The target was a thiamine-binding protein domain-containing protein from Actinomycetota.

Target sequence: MLNVEFTVEPFVEGSPGAHVTAAVAAVERCGLSVDFGPFGSSFSVTKEQLPEVIAELMRAAYGNGATYVSVDVGVA

Starting nanobody, numbered sequentially rather than by an antibody scheme: QLQLVESGGGLVQAGGSLRLSCTASGSTHKAGWFRQGPGKEREFVAYISWDGSHKYYADSVKGRFTISRDNAKNTLYLQMNSLKSEDTAVYYCAATSFDNILDAVWGKGTRVTVSS

In silico complex, binder last:
């Protein structure tokens, strides 16, 4: 299992913007649970599924107004 | 366990400057500052990537505050210039470690009061 944190800018005061909501929804559509933290959102995923999830996450974020995305991946 | 201690808070007049420090007990990955004003929810102020190459600021502080880090000292900084009364808050640092990127650790906070 791999632990993933992703950060999507811009940060919208009060609530997540469409770019964040879309990125989270894309990860959830891949069958993964998303947790929220101070620097972004996180999930755990297998090595086999990771490439597809990242592709969908990036399409959703940049397709909905993201200006910067970082993805950090570590072994659980 | 990673531990964070903020310092540098105090009373300052509007238009003044203050520098906050956050010392970590070990290496940190992503790190940032949040604040909680009287009667308000905690809000984001700024964050910085592990190597300092990427910084992001809340609109309310952009151009006035500067985040930086010194990884040799495990210390995060917030330089606050042109302070306003609405900057009055308890300021918290938060960070993750390379060993556990999912679990952020929070400091206890340092109080900043901006008087007019």
């Amino acid at each position: 299992m791999l632990n993933v944190e992703f950060t999507v800018e811009p940060f919208v005061e009060g609530s997540p913007g469409a770019h964040v909501t879309a990125a989270v929804a894309a990860v959830e559509r891949c069958g993964l649970s998303v947790d929220f933290g101070p620097f972004g959102s996180s999930f755990s995923v297998t090595k086999e599924q990771l490439p597809e999830v990242i592709a969908e996450l990036m399409r959703a974020a940049y397709g909905n107004g993201a200006t910067y995305v970082s993805v950090d991946v570590g072994v659980a | 366990q990673l531990q964070l201690v903020e310092s540098g808070g105090g009373l300052v007049q509007a238009g003044g400057s203050l520098r906050l420090s956050c010392t970590a007990s070990g290496s940190t990955h992503k790190a940032g500052w949040f604040r909680q004003g009287p009667g308000k929810e905690r809000e984001f102020v700024a964050y910085i990537s592990w190597d300092g190459s990427h910084k992001y600021y809340a609109d309310s502080v952009k151009g006035r505050f500067t985040i930086s880090r010194d990884n040799a000292k495990n210390t995060l900084y917030l330089q606050m210039n042109s302070l306003k009364s609405e900057d009055t808050a308890v300021y918290y640092c938060a960070a993750t470690s390379f060993d556990n990127i999912l679990d952020a650790v929070w400091g206890k906070g340092t109080r900043v009061t901006v008087s007019s």

None of these binders was made or assayed, and all structures and binding effects are computed predictions.

## Candidate 1: I101T

Binder I101, in CDR3, rested against the target's strand residues N3, D72 and V73. Changing it to threonine was predicted to be deleterious, and the starting design remained the baseline. The candidate could not be placed reliably on the target. Threonine is branched like isoleucine but smaller and polar, so this patch probably needed the larger nonpolar surface.

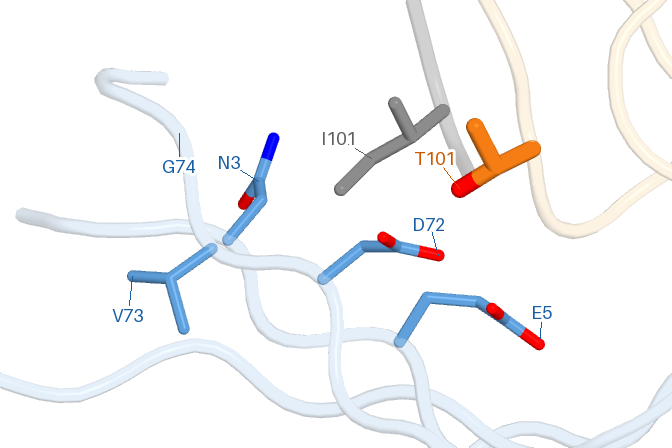
I101T near target N3, D72 and V73, with the old side chain in gray, the new one in orange and target residues in blue. Each close-up shows one of several predicted models, with close polar atoms joined by dashes; only those that persist from model to model count as bonds in the text.

## Candidate 2: H29N

In the binder's CDR1, H29 lay against target D72. With asparagine there, the modelled interface improved, and H29N entered the baseline. N29 formed a hydrogen bond to D72, suggesting that its compact amide was better placed than the histidine ring to donate to the carboxylate.

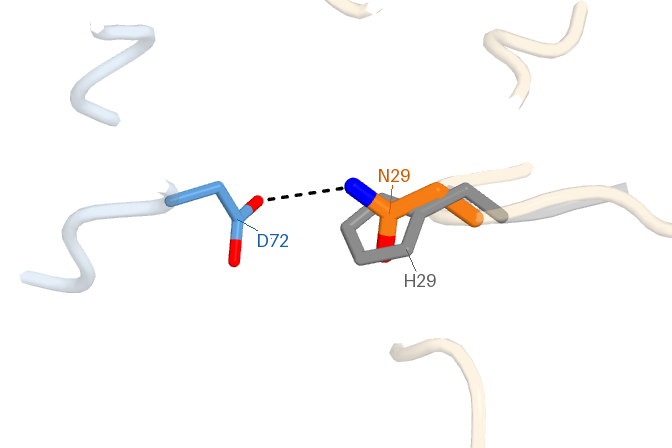
H29N beside target D72.

## Candidate 3: K30M, Y47Q and L102W

In the baseline, binder K30 formed salt bridges with target E5 and D72, hydrogen-bonded to T7 and S70, and touched F39. Binder Y47 covered target T7, E9, F11 and F39 and hydrogen-bonded to E9, while binder L102 met target N3 and S42.

Replacing all three was predicted to be severely damaging, and the baseline stood. No dependable binding pose emerged. Losing the positive charge, losing the tyrosine ring and adding bulk at position 102 could each have contributed.

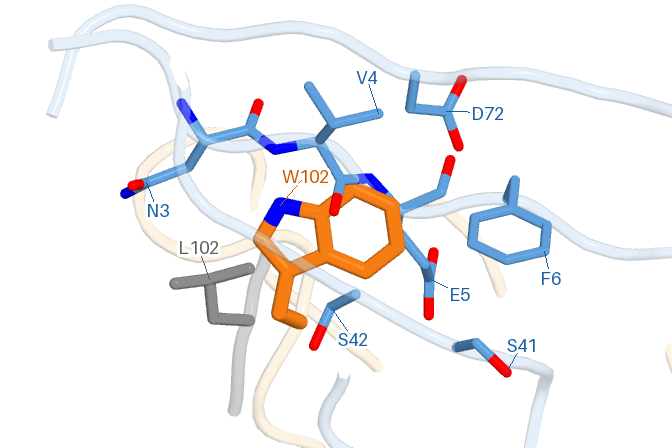
L102W laid onto the earlier design's pose, near target N3, E5, S42 and D72.

## Candidate 4: A94F

Binder A94, at the base of CDR3, touched F39 in a target loop. Enlarging it to phenylalanine was expected to hurt, so alanine stayed. F94 still reached that residue, but binder F34 lost contact with target F39, and binder A104 with target P38. The added ring probably crowded a site where its neighbors already fitted around the loop.

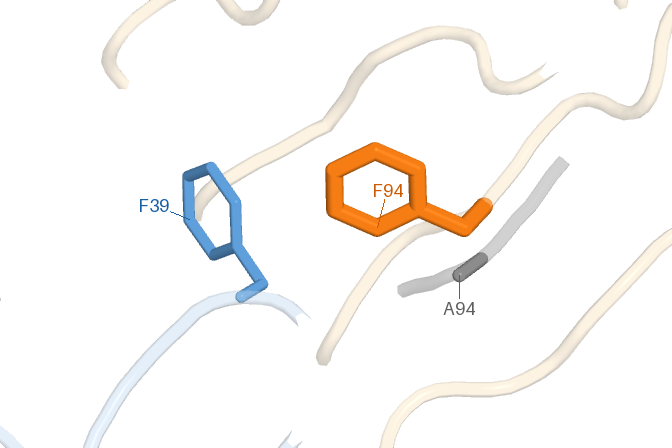
A94F next to target F39.

## Candidate 5: L102V

This change shortened binder L102, the CDR3 residue lying against target N3 and S42. It was predicted to be beneficial and was carried forward with H29N. Valine kept the same partners, although the salt bridge between binder K30 and target D72 disappeared. A compact side chain may have sat more comfortably on these strands, but the contacts alone did not explain the gain.

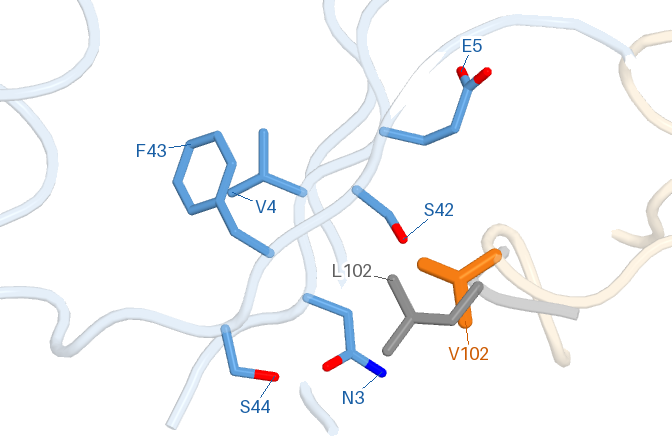
L102V among target N3, V4, E5 and S42.

## Candidate 6: A31L, Y56I and I101H

Binder A31, in CDR1, only grazed target F39. Binder Y56 lay along target E9, P10 and F11 and hydrogen-bonded to the F11 backbone, and binder I101 contacted target N3, D72 and V73.

With all three changed, the modelled interface deteriorated sharply, and none was kept. The binder's position on the target became uncertain. The loss of I101 was a plausible cause given candidate 1, but its effect could not be separated from removing the tyrosine or enlarging position 31.

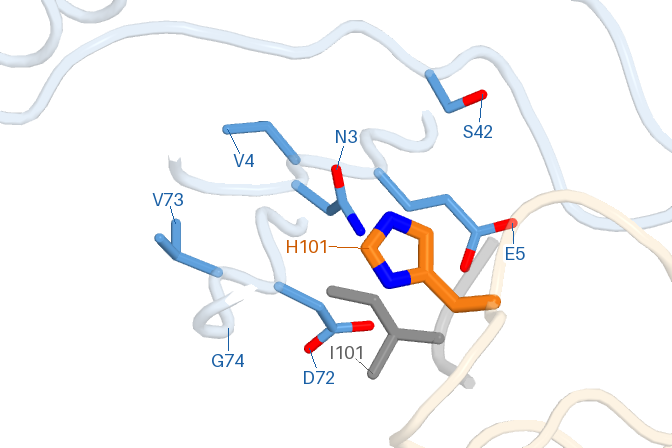
I101H with target N3, D72 and V73.

## Candidate 7: K30E

This change reversed the charge of binder K30, which at this stage formed a salt bridge with target E5, hydrogen-bonded to T7 and S70, and leaned on F39. It was predicted to be strongly deleterious and was dropped.

E30 retained the contacts with target T7 and F39 but put a carboxylate close to the acidic E5 and D72. Binder Y47 also lost its contact with target T7 and its hydrogen bond to E9. Exchanging attraction for repulsion probably disturbed the neighboring interface as well.

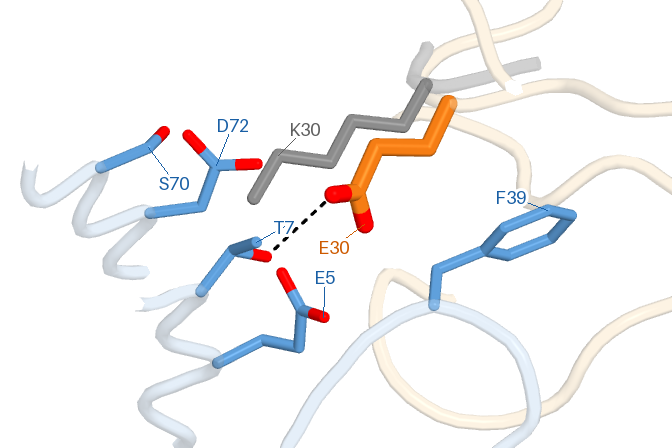
K30E amid target E5, T7, F39, S70 and D72.

## Candidate 8: A31S, T96E and V102L

Binder A31 and the CDR3 residue T96 made only marginal contact with target F39, while binder V102, here returned to leucine, met target N3 and S42. The combination was expected to hurt considerably, leaving the baseline unchanged.

S31 stayed peripheral, and L102 touched only target N3. E96 reached target F39 but sat near E5 and D72. Binder Y47 lost its contact with target T7 and its hydrogen bond to E9, and binder H54 no longer rested against E9. Binder K30 regained its salt bridge to target D72, and binder D59 gained a backbone hydrogen bond with target E13, though this brought like charges together. Repulsion at position 96 was a likely contributor, but it was not isolated.

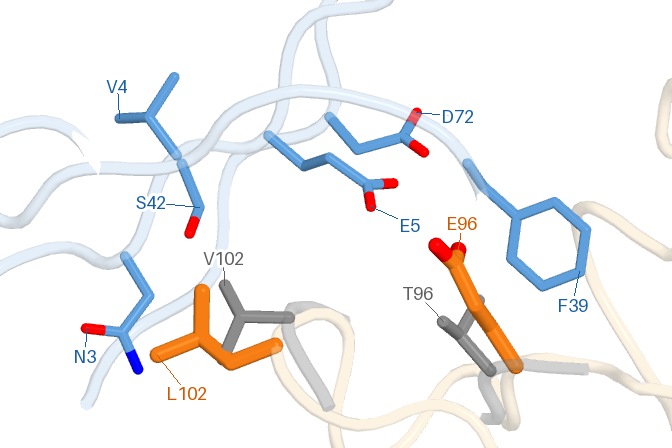
V102L and T96E with target N3, E5, F39, S42 and D72.

## Candidate 9: G32M

Binder G32, just past the CDR1 loop, had scant contact with target F39. Introducing methionine was predicted to be highly damaging, and glycine was retained.

M32 and binder A104 both gained contact with target F39, and binder K30 again paired with target D72. However, binder F34 lost target F39, and binder K30 and Y47 lost their interactions with target T7. The space left by glycine probably allowed F39 to settle among the surrounding side chains.

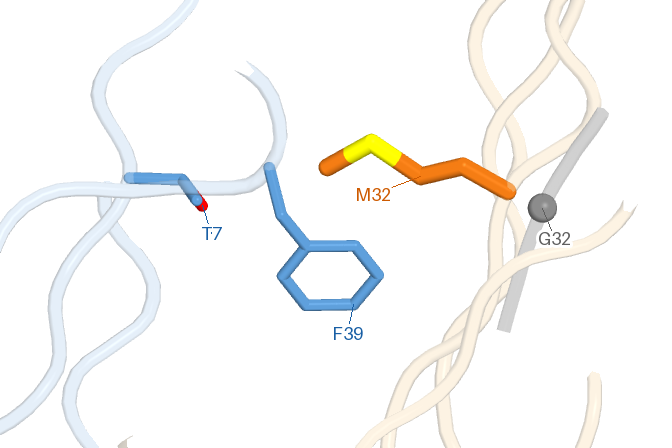
G32M near target T7 and F39.

## Candidate 10: H54L

In CDR2, binder H54 hydrogen-bonded to target E9 and nestled against E9 and Y68. With leucine in its place, the modelled interface deteriorated greatly, so the baseline held. No trustworthy arrangement of the complex was found. Leucine can supply nonpolar contact but no side-chain hydrogen bond, which suggested that the bond to E9, the flat ring or both mattered.

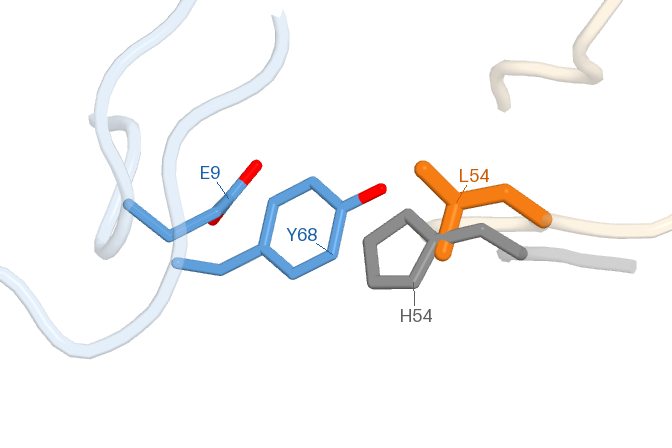
H54L beside target E9 and Y68.

## Candidate 11: A31S, T96M and D103E

Binder A31 and T96 only brushed target F39, and binder D103, in CDR3, had no consistent target partner. Together, the changes were predicted to be advantageous, and all three joined H29N and L102V in the baseline.

M96 lay against target E5, P38 and F39, whereas S31 remained marginal and E103 still lacked a stable contact. A flexible, uncharged methionine plausibly filled space beside the acidic strands without the repulsion glutamate met in candidate 8. The gain nevertheless belonged to the set, since none of these changes was tried alone.

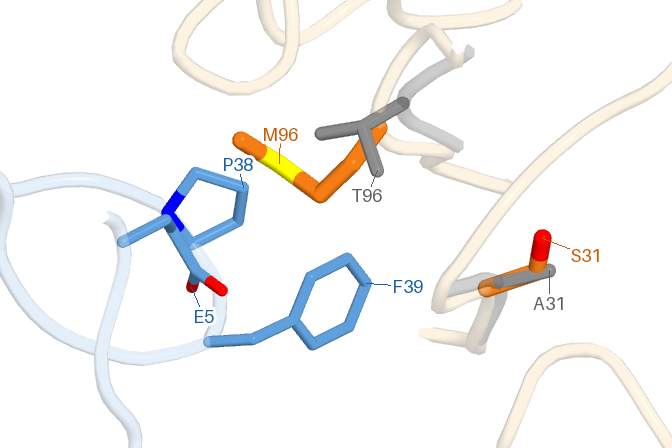
T96M and A31S with target E5, P38 and F39.

## Candidate 12: V102W

Tryptophan replaced binder V102, which contacted target N3 and S42. The change was predicted to be deleterious and was not adopted. W102 kept N3 but lost S42, and binder M96 no longer touched target E5. Since valine had also outperformed leucine, the site appeared to suit a compact side chain better than a larger hydrophobic one.

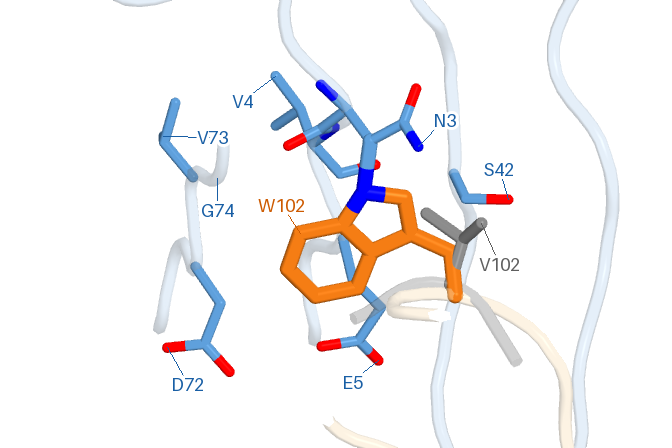
V102W near target N3, E5, S42 and D72.

## Candidate 13: H54W

This change put a larger aromatic ring in place of binder H54, which touched target Y68 and E9 and hydrogen-bonded to the latter. It was expected to hurt badly, and histidine stayed. As with leucine, the binder could not be positioned with confidence. Tryptophan has both a ring and a hydrogen-bond donor, so the site probably depended on histidine's particular size and nitrogen placement.

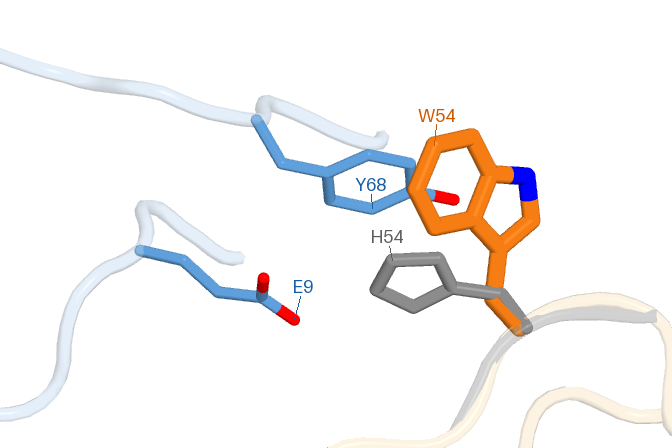
H54W laid onto the earlier design's pose, with target E9 and Y68.

## Candidate 14: Y56F

Binder Y56, on the strand leaving the CDR2 loop, ran alongside target E9, P10 and F11 and hydrogen-bonded to the F11 backbone. Removing its hydroxyl was predicted to be damaging, so tyrosine was kept. F56 preserved the ring contacts and lost only the hydrogen bond, which pointed fairly directly to that bond as the useful feature.

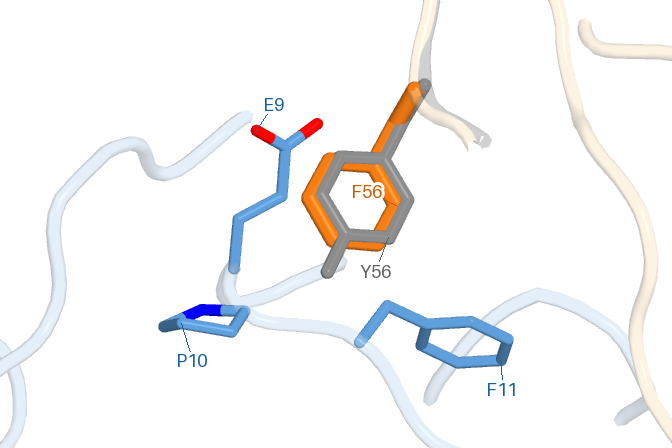
Y56F alongside target E9, P10 and F11.

## Candidate 15: G32L

Leucine was placed at binder G32, which still only skimmed target F39. The modelled interface deteriorated markedly, and the change was discarded.

L32 contacted target P38 and F39, but binder F34 lost target F39 and binder F44 lost target F11. Binder K30 and M96 gained interactions with target D72, and binder D59 replaced E43 as the acid near target E13. As with methionine, filling this space seemed to push the target away from its established partners.

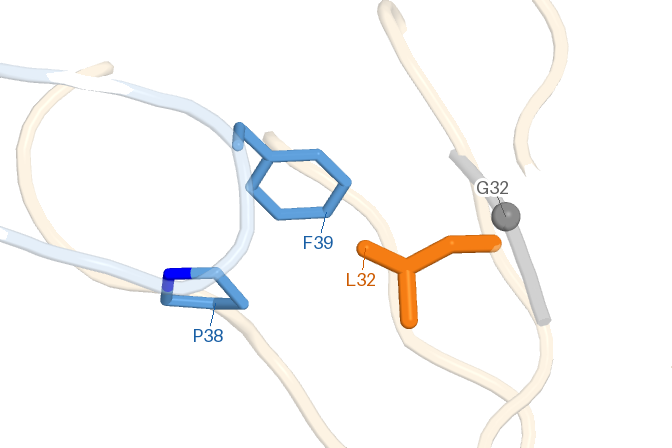
G32L next to target P38 and F39.

## Candidate 16: S31E

Binder S31 sat at the fringe of target F39. Glutamate there was predicted to be strongly deleterious, and the baseline kept serine.

E31 itself remained peripheral, but binder Y47 lost its contact with target T7 and its hydrogen bond to E9. Binder Y56 gained a hydrogen bond to target E9, binder F44 reached target E13, and binder E43 was no longer close to E13. Added negative charge near an acidic surface may have shifted the binder, although the contacts of E31 itself offered no explanation.

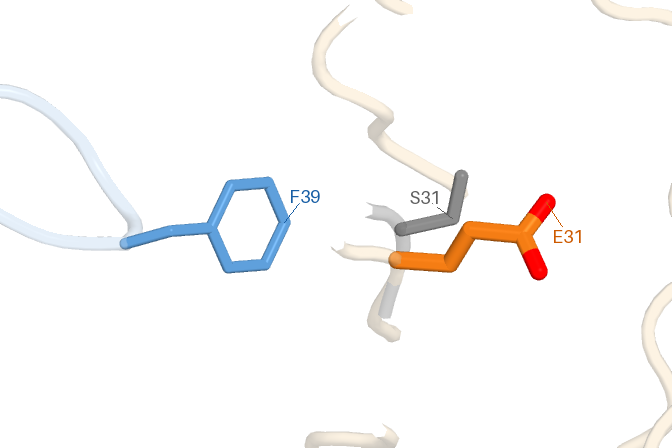
S31E near target F39.

## The final design

Candidate 11 was the best design overall. It carried H29N, A31S, T96M, L102V and D103E, and its interface was confidently modelled and predicted to be far better than that of the starting nanobody.

Final sequence: QLQLVESGGGLVQAGGSLRLSCTASGSTNKSGWFRQGPGKEREFVAYISWDGSHKYYADSVKGRFTISRDNAKNTLYLQMNSLKSEDTAVYYCAAMSFDNIVEAVWGKGTRVTVSS

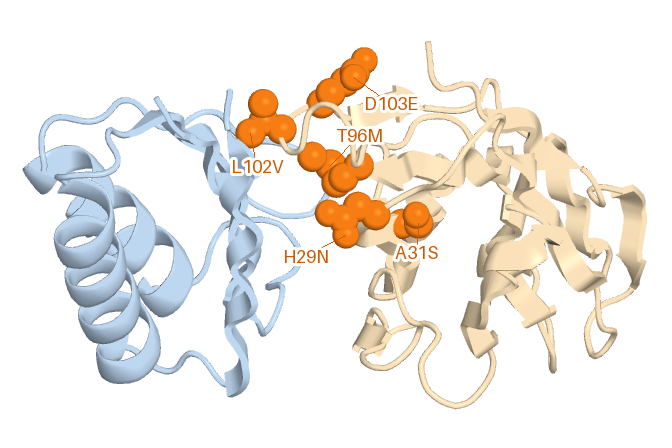
The whole final complex, with the target in pale blue, the binder in pale orange and side chains that differ from the start as orange spheres.

## What the predictions favor

Against the target's E5, T7, S70 and D72, the predictions favored hydrogen-bond donors and positive charge, supplied by binder N29 and K30. In the final design, K30 paired with target E5, and its salt bridge to D72 appeared dispensable. Every candidate that added an acid at binder position 30, 31 or 96 fared much worse, although position 96 was never changed alone.

Along target E9 to F11 and at Y68, they favored polar aromatic residues: histidine at binder position 54 and tyrosine, with its hydroxyl, at 56. Binder Y47 was not tested in isolation, but its contacts with target T7 and E9 weakened repeatedly in poor candidates and appeared worth preserving.

Target P38 and F39 were best accommodated by a largely nonpolar cradle of binder F34, Y47, A94, M96, A104 and W106, with glycine at 32 and alanine at 94 leaving room. Near target N3, the preferred binder residues were isoleucine at 101 and the compact valine at 102. The predictions argued against extra bulk at binder positions 32, 94 and 102, where larger side chains reached the target but cost contacts elsewhere.